# Changing a minibinder against a PIN domain-containing protein

Target, a PIN domain-containing protein from Cyanophyceae: MTLWILDTDMVSLLLRRHPVVSQRVLENGADVAISIITVQEIFNGWVVRINQAKSVEELVMLYSQLHKAILLCKRVPVLNFEETASQQLTALFQDCPSLTKQRLQKDMRIAAIALSRKATIVTRNYRDFSQVPKLVIEDWTR

Starting binder: DEFRELQRLMREIFRERAERGDRPAFERLRRQFERLFFLFLFSDDFDSPEFKRKFRRVRKAAERIYEESKRR

Modelled complex:
Amino acid sequence: MTLWILDTDMVSLLLRRHPVVSQRVLENGADVAISIITVQEIFNGWVVRINQAKSVEELVMLYSQLHKAILLCKRVPVLNFEETASQQLTALFQDCPSLTKQRLQKDMRIAAIALSRKATIVTRNYRDFSQVPKLVIEDWTR
Amino acid sequence: DEFRELQRLMREIFRERAERGDRPAFERLRRQFERLFFLFLFSDDFDSPEFKRKFRRVRKAAERIYEESKRR
């Protein structure tokens, strides 16, 4: 039984009802999850935008997006970063030191969760994730 | 819970569609399930009597289609 972990970009597309991503999530929804790293990124993104809002009118839309993200977290499994993922990440950095770059750190945490769960990462960022040995990658926009 | 059970049933129905191609009954069920699914994901109203009525209707249609496909 395959477990699919959507990266942050895929979750953003789902929240906007991208037709192909929505169809794939509809078809495989019993086996779709998101990581705690994606929750971190989505919430931080909306918190930053809310703090930078330039008009009161904007606040209605911005808070509704944060609220929508909260609803999604209640209804889709959220995978925690646990000891098994920590061990995978440590081994990954030892085997592939170039992946310790700061810009890759969150993506490598997601990859470590996927490795620990033997799950497939769903992403458009094949370039970065393909550098992780043994990681299975799909792109649900194609 | 009951929604995850429906998701599993729909997964099996979608696999059957992939093997046998599209049928109008699959497309109608897919559209109904899609509406229900996005209400579930993005609405506070998932406990409402209206949602529960839609859920039961979709589940019944899915069960019927699944049982028909098993007989072939």

All structures and outcomes here come from computational prediction, and none has been confirmed by experiment.

1. In the starting binder, the first reference, Q7 on helix 1 rests against target A30. What does Q7->M do? Predicted affinity increases greatly, and the mutant becomes the reference. M7 covers target G29 as well as A30. Binder F37 also reaches target G29, binder F42 meets target L14, and binder D44 forms a salt bridge with target R75. Flexible, nonpolar methionine probably fits these small loop residues better than a polar amide does.

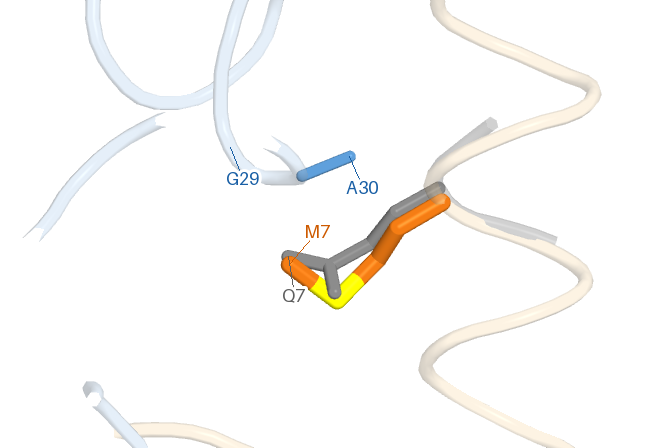
Q7->M beside target G29 and A30, with the old side chain gray, the new one orange and target residues blue. Throughout, dashed lines are the polar contacts of just the one model drawn; the text goes by what most predictions agree on, which may be fewer bonds.

2. Binder E16 on helix 1 has no stable target contact, while F40 on helix 2 lies against target R75 and hydrogen-bonds to it through the backbone. How does E16->A with F40->Y fare? It ranks better, and both changes are kept. Y40 preserves both interactions, although binder D44 loses its salt bridge. The contacts do not explain the gain, and neither change can be credited alone.

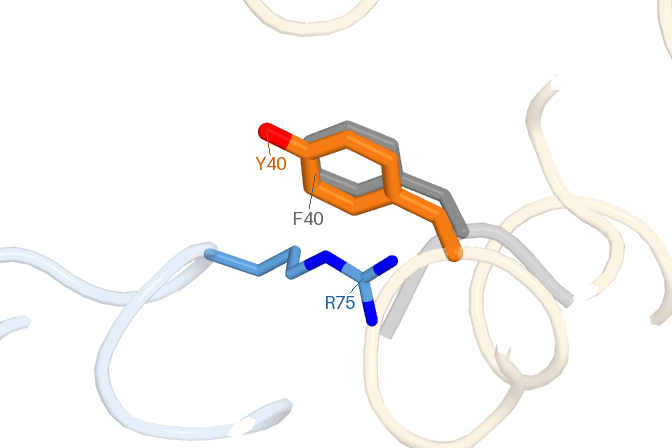
F40->Y beside target R75.

3. Binder R8 on helix 1 only grazes target A30. Does R8->K matter? The mutant ranks about the same, so the reference stands. K8 is just as peripheral and keeps the positive charge. A new salt bridge between binder E34 and target R17 brings no evident benefit.

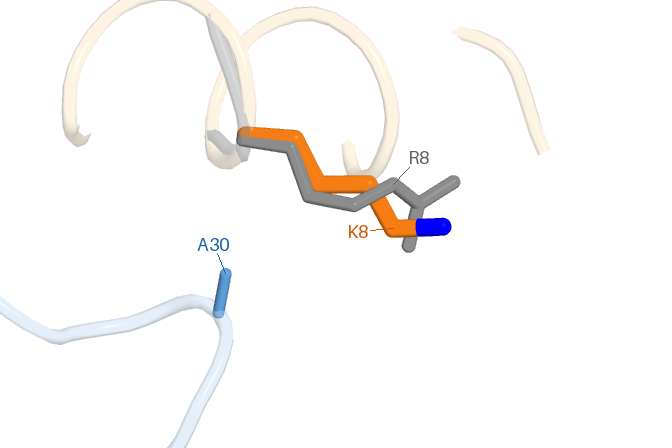
R8->K beside target A30.

4. On helix 1, binder M7 covers target G29 and A30, and binder R15 brushes target M1 and D31. What follows from M7->I with R15->V? Predicted affinity decreases sharply, and the pair is dropped. I7 touches the same residues, but V15 has no steady partner. Binder R11 loses its packing against target M1 and D31, and binder R30 its hydrogen bond to target Q23. Both new side chains are beta-branched and may unsettle the helix.

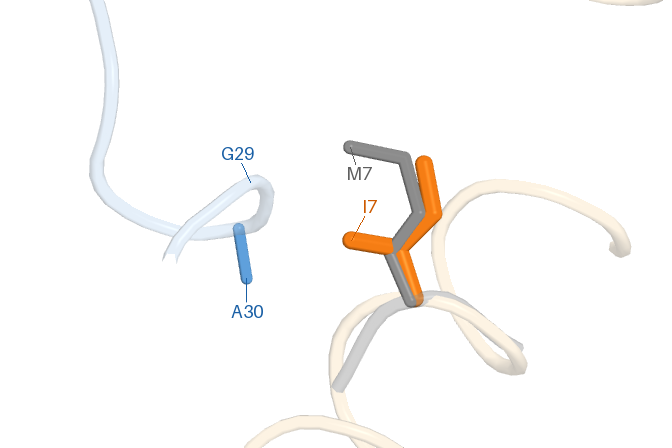
M7->I beside target G29 and A30.

5. On helix 2, binder F33 touches target L26, and binder F42 nestles among target L14, L15, K68 and L72. What about F33->S with F42->V? This mutant ranks far worse and is set aside. S33 still meets L26, but V42 keeps only K68, and binder R11 and F37 also lose contacts. Reduced hydrophobic burial is a likely cause, though each change's share is unknown.

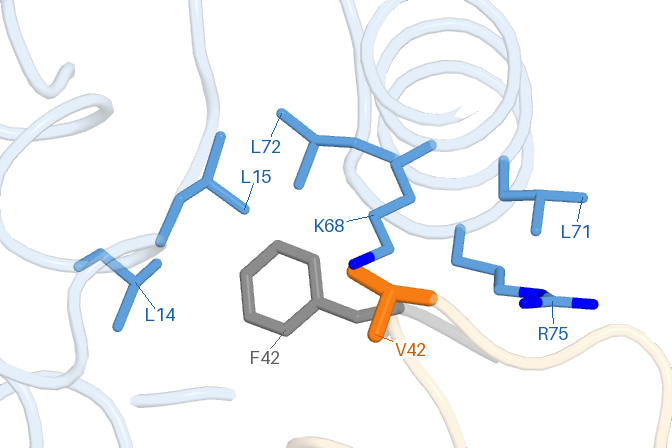
F42->V with target L14, L15, K68, L71, L72 and R75.

6. Binder F33 leans on target L26, and binder Y40 on target R75. How does F33->G with Y40->F compare? The pair is predicted to weaken binding greatly and is not kept. G33 hardly reaches L26, F40 retains the R75 interactions, and helix 1 contacts shift toward target L26 and E27. Glycine may leave a gap and loosen helix 2, but the reversal at position 40 could also contribute.

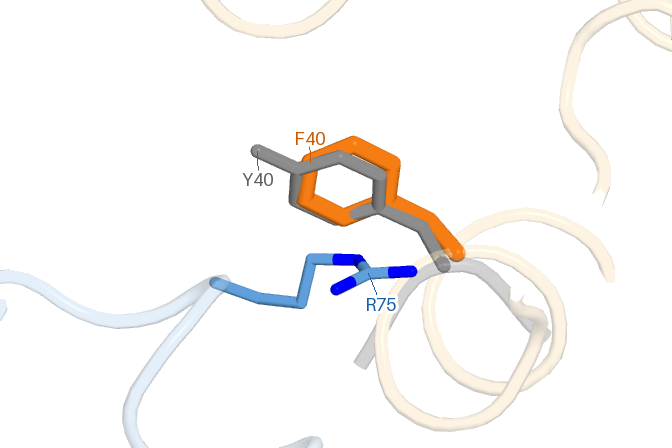
Y40->F beside target R75.

7. With binder M7 against target G29 and A30, and binder Y40 against target R75, what do M7->H and Y40->D do together? The mutant ranks far worse, leaving the reference in place. Its placement on the target is too uncertain to assign contacts. More polar side chains plausibly spoil packing at one or both sites.

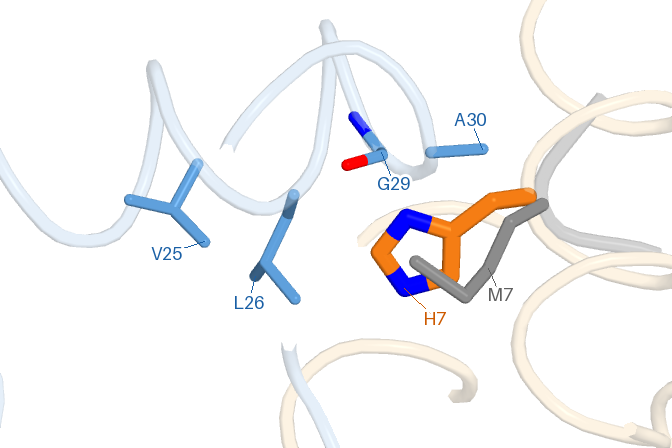
M7->H with target V25, L26, G29 and A30.

8. Binder R8 skims target A30, and binder Q32 on helix 2 has no lasting target contact. What comes of R8->A with Q32->D? Predicted affinity is essentially unchanged, and neither is adopted. A8 still skims A30 and D32 finds no partner, suggesting that charge matters little at these positions.

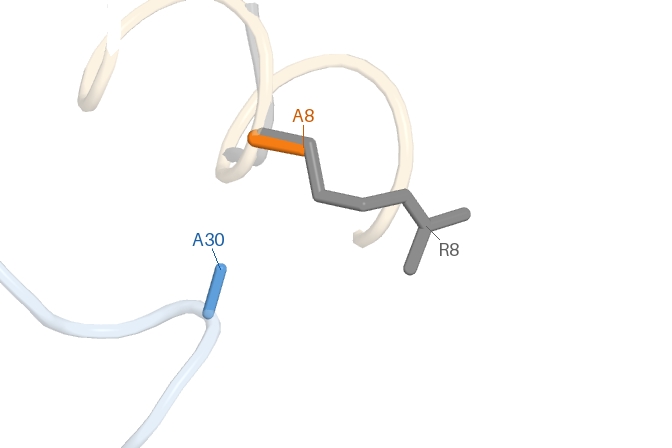
R8->A beside target A30.

9. Binder L39 on helix 2 lacks a steady target contact, while S43 in the following loop hydrogen-bonds through its backbone to target R75. What is the effect of L39->R with S43->T? The pair is predicted to strengthen binding and joins the reference. R39 has no steady partner either, T43 keeps the hydrogen bond, and binder D44 regains its salt bridge with R75. The loop may be better positioned, through either change or both.

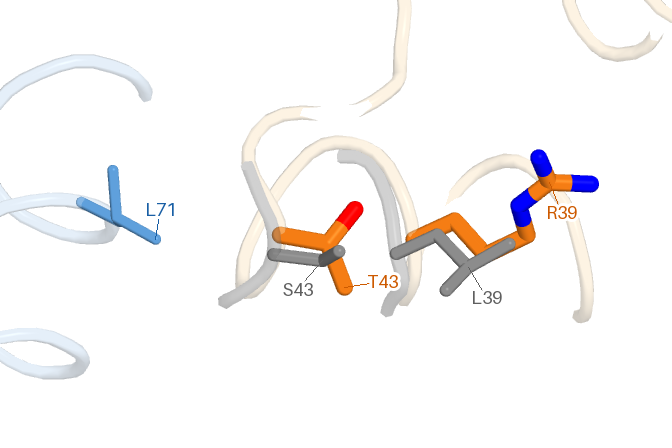
S43->T and L39->R with target L71.

10. Binder F3 on helix 1 makes no consistent target contact. Where does F3->M rank? It comes out about level with the reference, which stays. M3 likewise engages nothing on the target, which probably explains the tolerance, even though binder R4, M7 and R11 give up some contact.

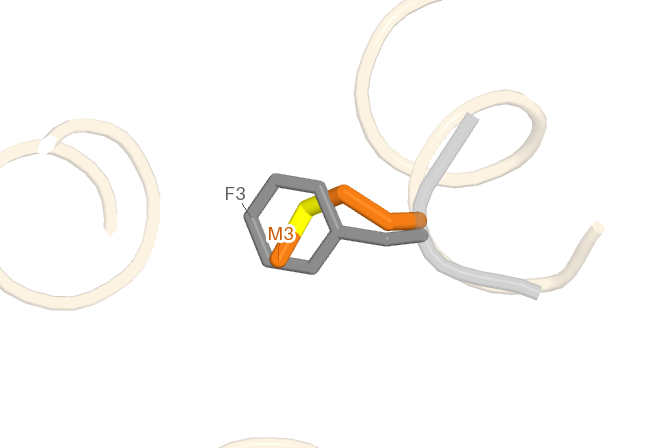
F3->M, with no target residue close enough to draw.

11. Binder loop residue F46 rests on target R75. What happens with F46->V? Predicted affinity holds roughly steady, and the change is not retained. V46 still touches R75, while the salt bridge from binder D44 disappears. A smaller hydrophobic side chain seems sufficient, and that bridge appears dispensable.

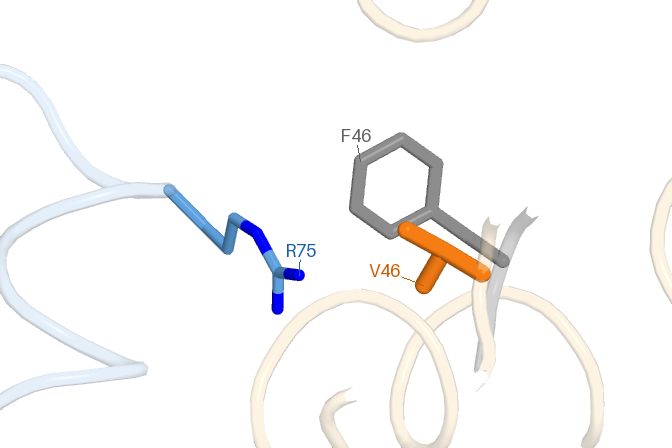
F46->V beside target R75.

12. Binder F42 now contacts target L14, L15, R17, K68 and L72. How does F42->W fare? Predicted affinity decreases steeply, so F42 stays. W42 keeps those partners except R17, and neighboring binder L41 loses target L72. The larger ring probably fits this leucine-rich patch poorly and disturbs the packing beside it.

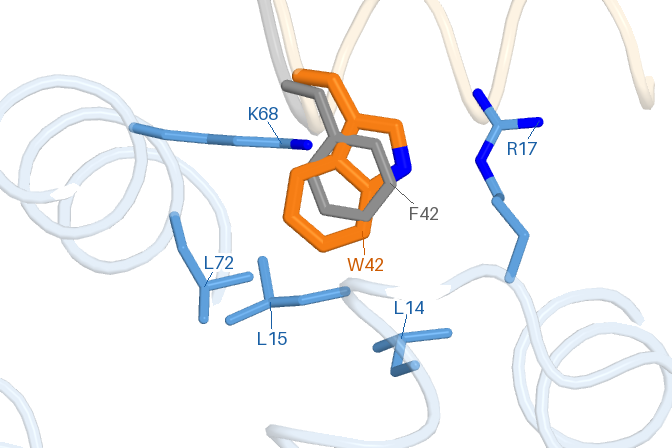
F42->W with target L14, L15, R17, K68 and L72.

13. On helix 1, binder R8 lightly touches target A30, and binder I13 has no stable target partner. What does R8->A with I13->V bring? The ranking hardly moves, and the reference remains. A8 stays marginal and V13 uninvolved, while binder R11 loses contact with A30. Both changed positions seem to lie outside the main interface.

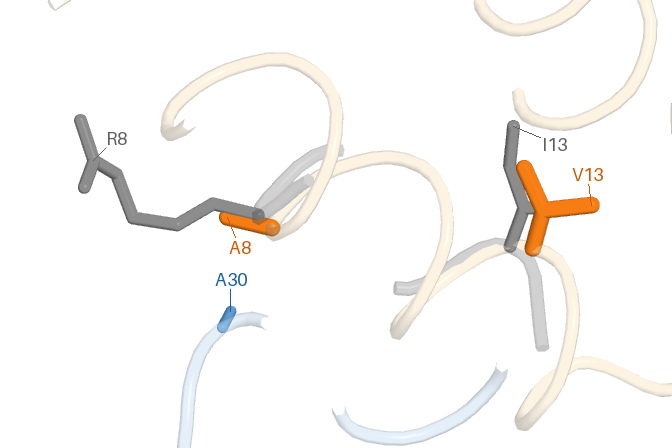
R8->A and I13->V with target A30.

14. Binder F3 has no steady target contact, and binder F46 lies against target R75. What if F3->M and F46->V are combined? Predicted binding is about the same, and neither is carried forward. V46 maintains its contact, M3 gains none, and the losses seen with F3->M alone recur. The two changes appear as tolerable together as apart.

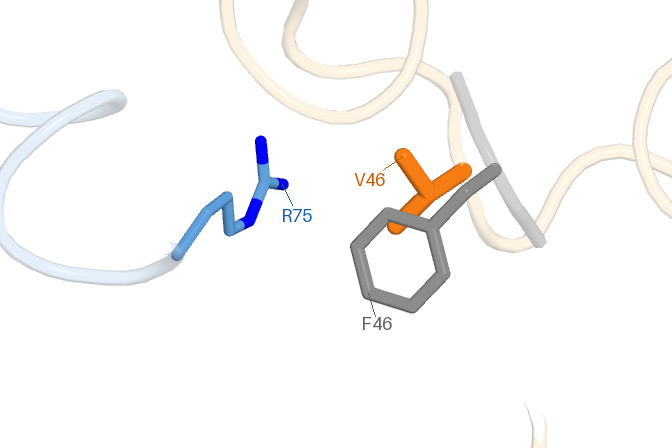
F46->V in the paired mutant, beside target R75.

15. Binder loop residue D44 touches target L71 and forms a salt bridge with target R75. Does D44->E alter the ranking? Not appreciably, so D44 stays. E44 keeps L71 but trades the bridge for a hydrogen bond to target H67, and binder R11 loses target A30. One polar interaction may compensate for the other.

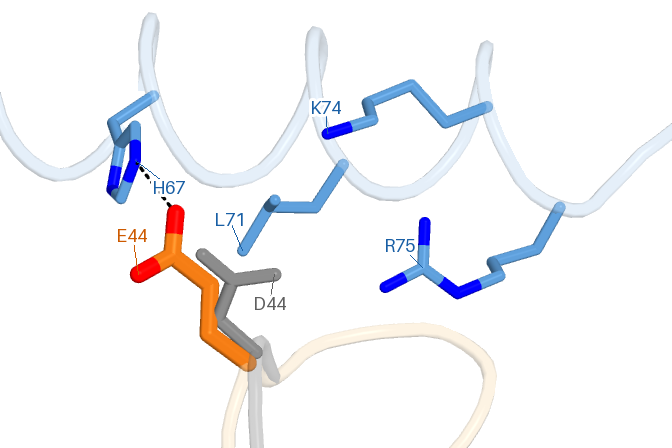
D44->E with target H67, L71, K74 and R75.

16. Binder F33 sits against target L26. What does F33->Y do? The mutant ranks alongside the reference and does not replace it. Y33 makes the same contact, suggesting that the ring does the packing and the added hydroxyl is simply accommodated.

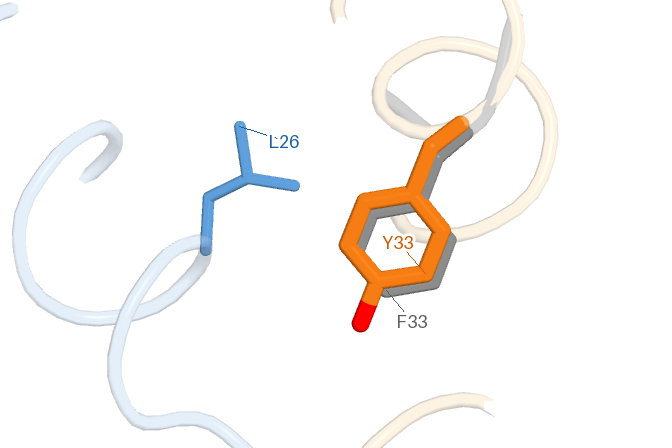
F33->Y beside target L26.

The best design overall is mutant 9, which carries Q7->M, E16->A, L39->R, F40->Y and S43->T and ranks far better than the starting binder.

Its sequence: DEFRELMRLMREIFRARAERGDRPAFERLRRQFERLFFRYLFTDDFDSPEFKRKFRRVRKAAERIYEESKRR

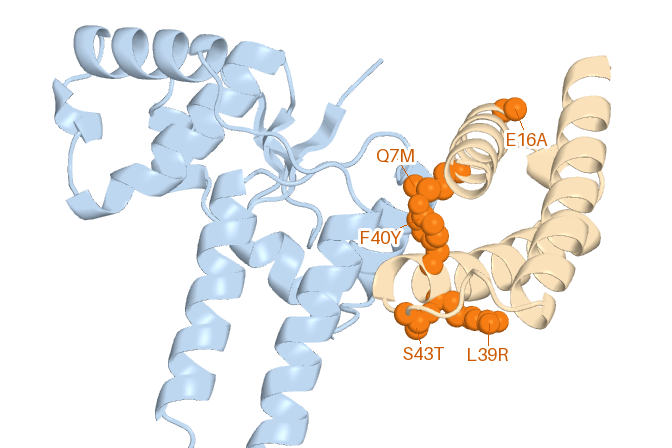
The whole final complex, with the target pale blue, the binder pale orange and side chains that differ from the start as orange spheres.

Against this target, the predictions favor well-fitted nonpolar side chains at two sites: methionine at binder position 7, over target G29 and A30, and phenylalanine at binder position 42, among target L14, L15 and L72. Binder F37, F38 and L41 extend the hydrophobic face, though they are never varied. Either phenylalanine or tyrosine serves at binder position 33 against target L26.

Polar contacts surround this core in the modelled complex. Binder R11 and R15 pair with target D31, and binder R30 with target Q23 and E27, while binder R4 hydrogen-bonds to the target backbone. Target R75 lies against binder Y40 and bonds to the binder backbone at positions 40 and 43. Binder positions 3, 8, 13, 32, 44 and 46 tolerate the changes tried.

The predictions most directly disfavor tryptophan at binder position 42. With evidence only from paired changes, they also argue against small residues at 33 and 42, beta-branched residues at 7 and 15, and histidine at 7 together with aspartate at 40.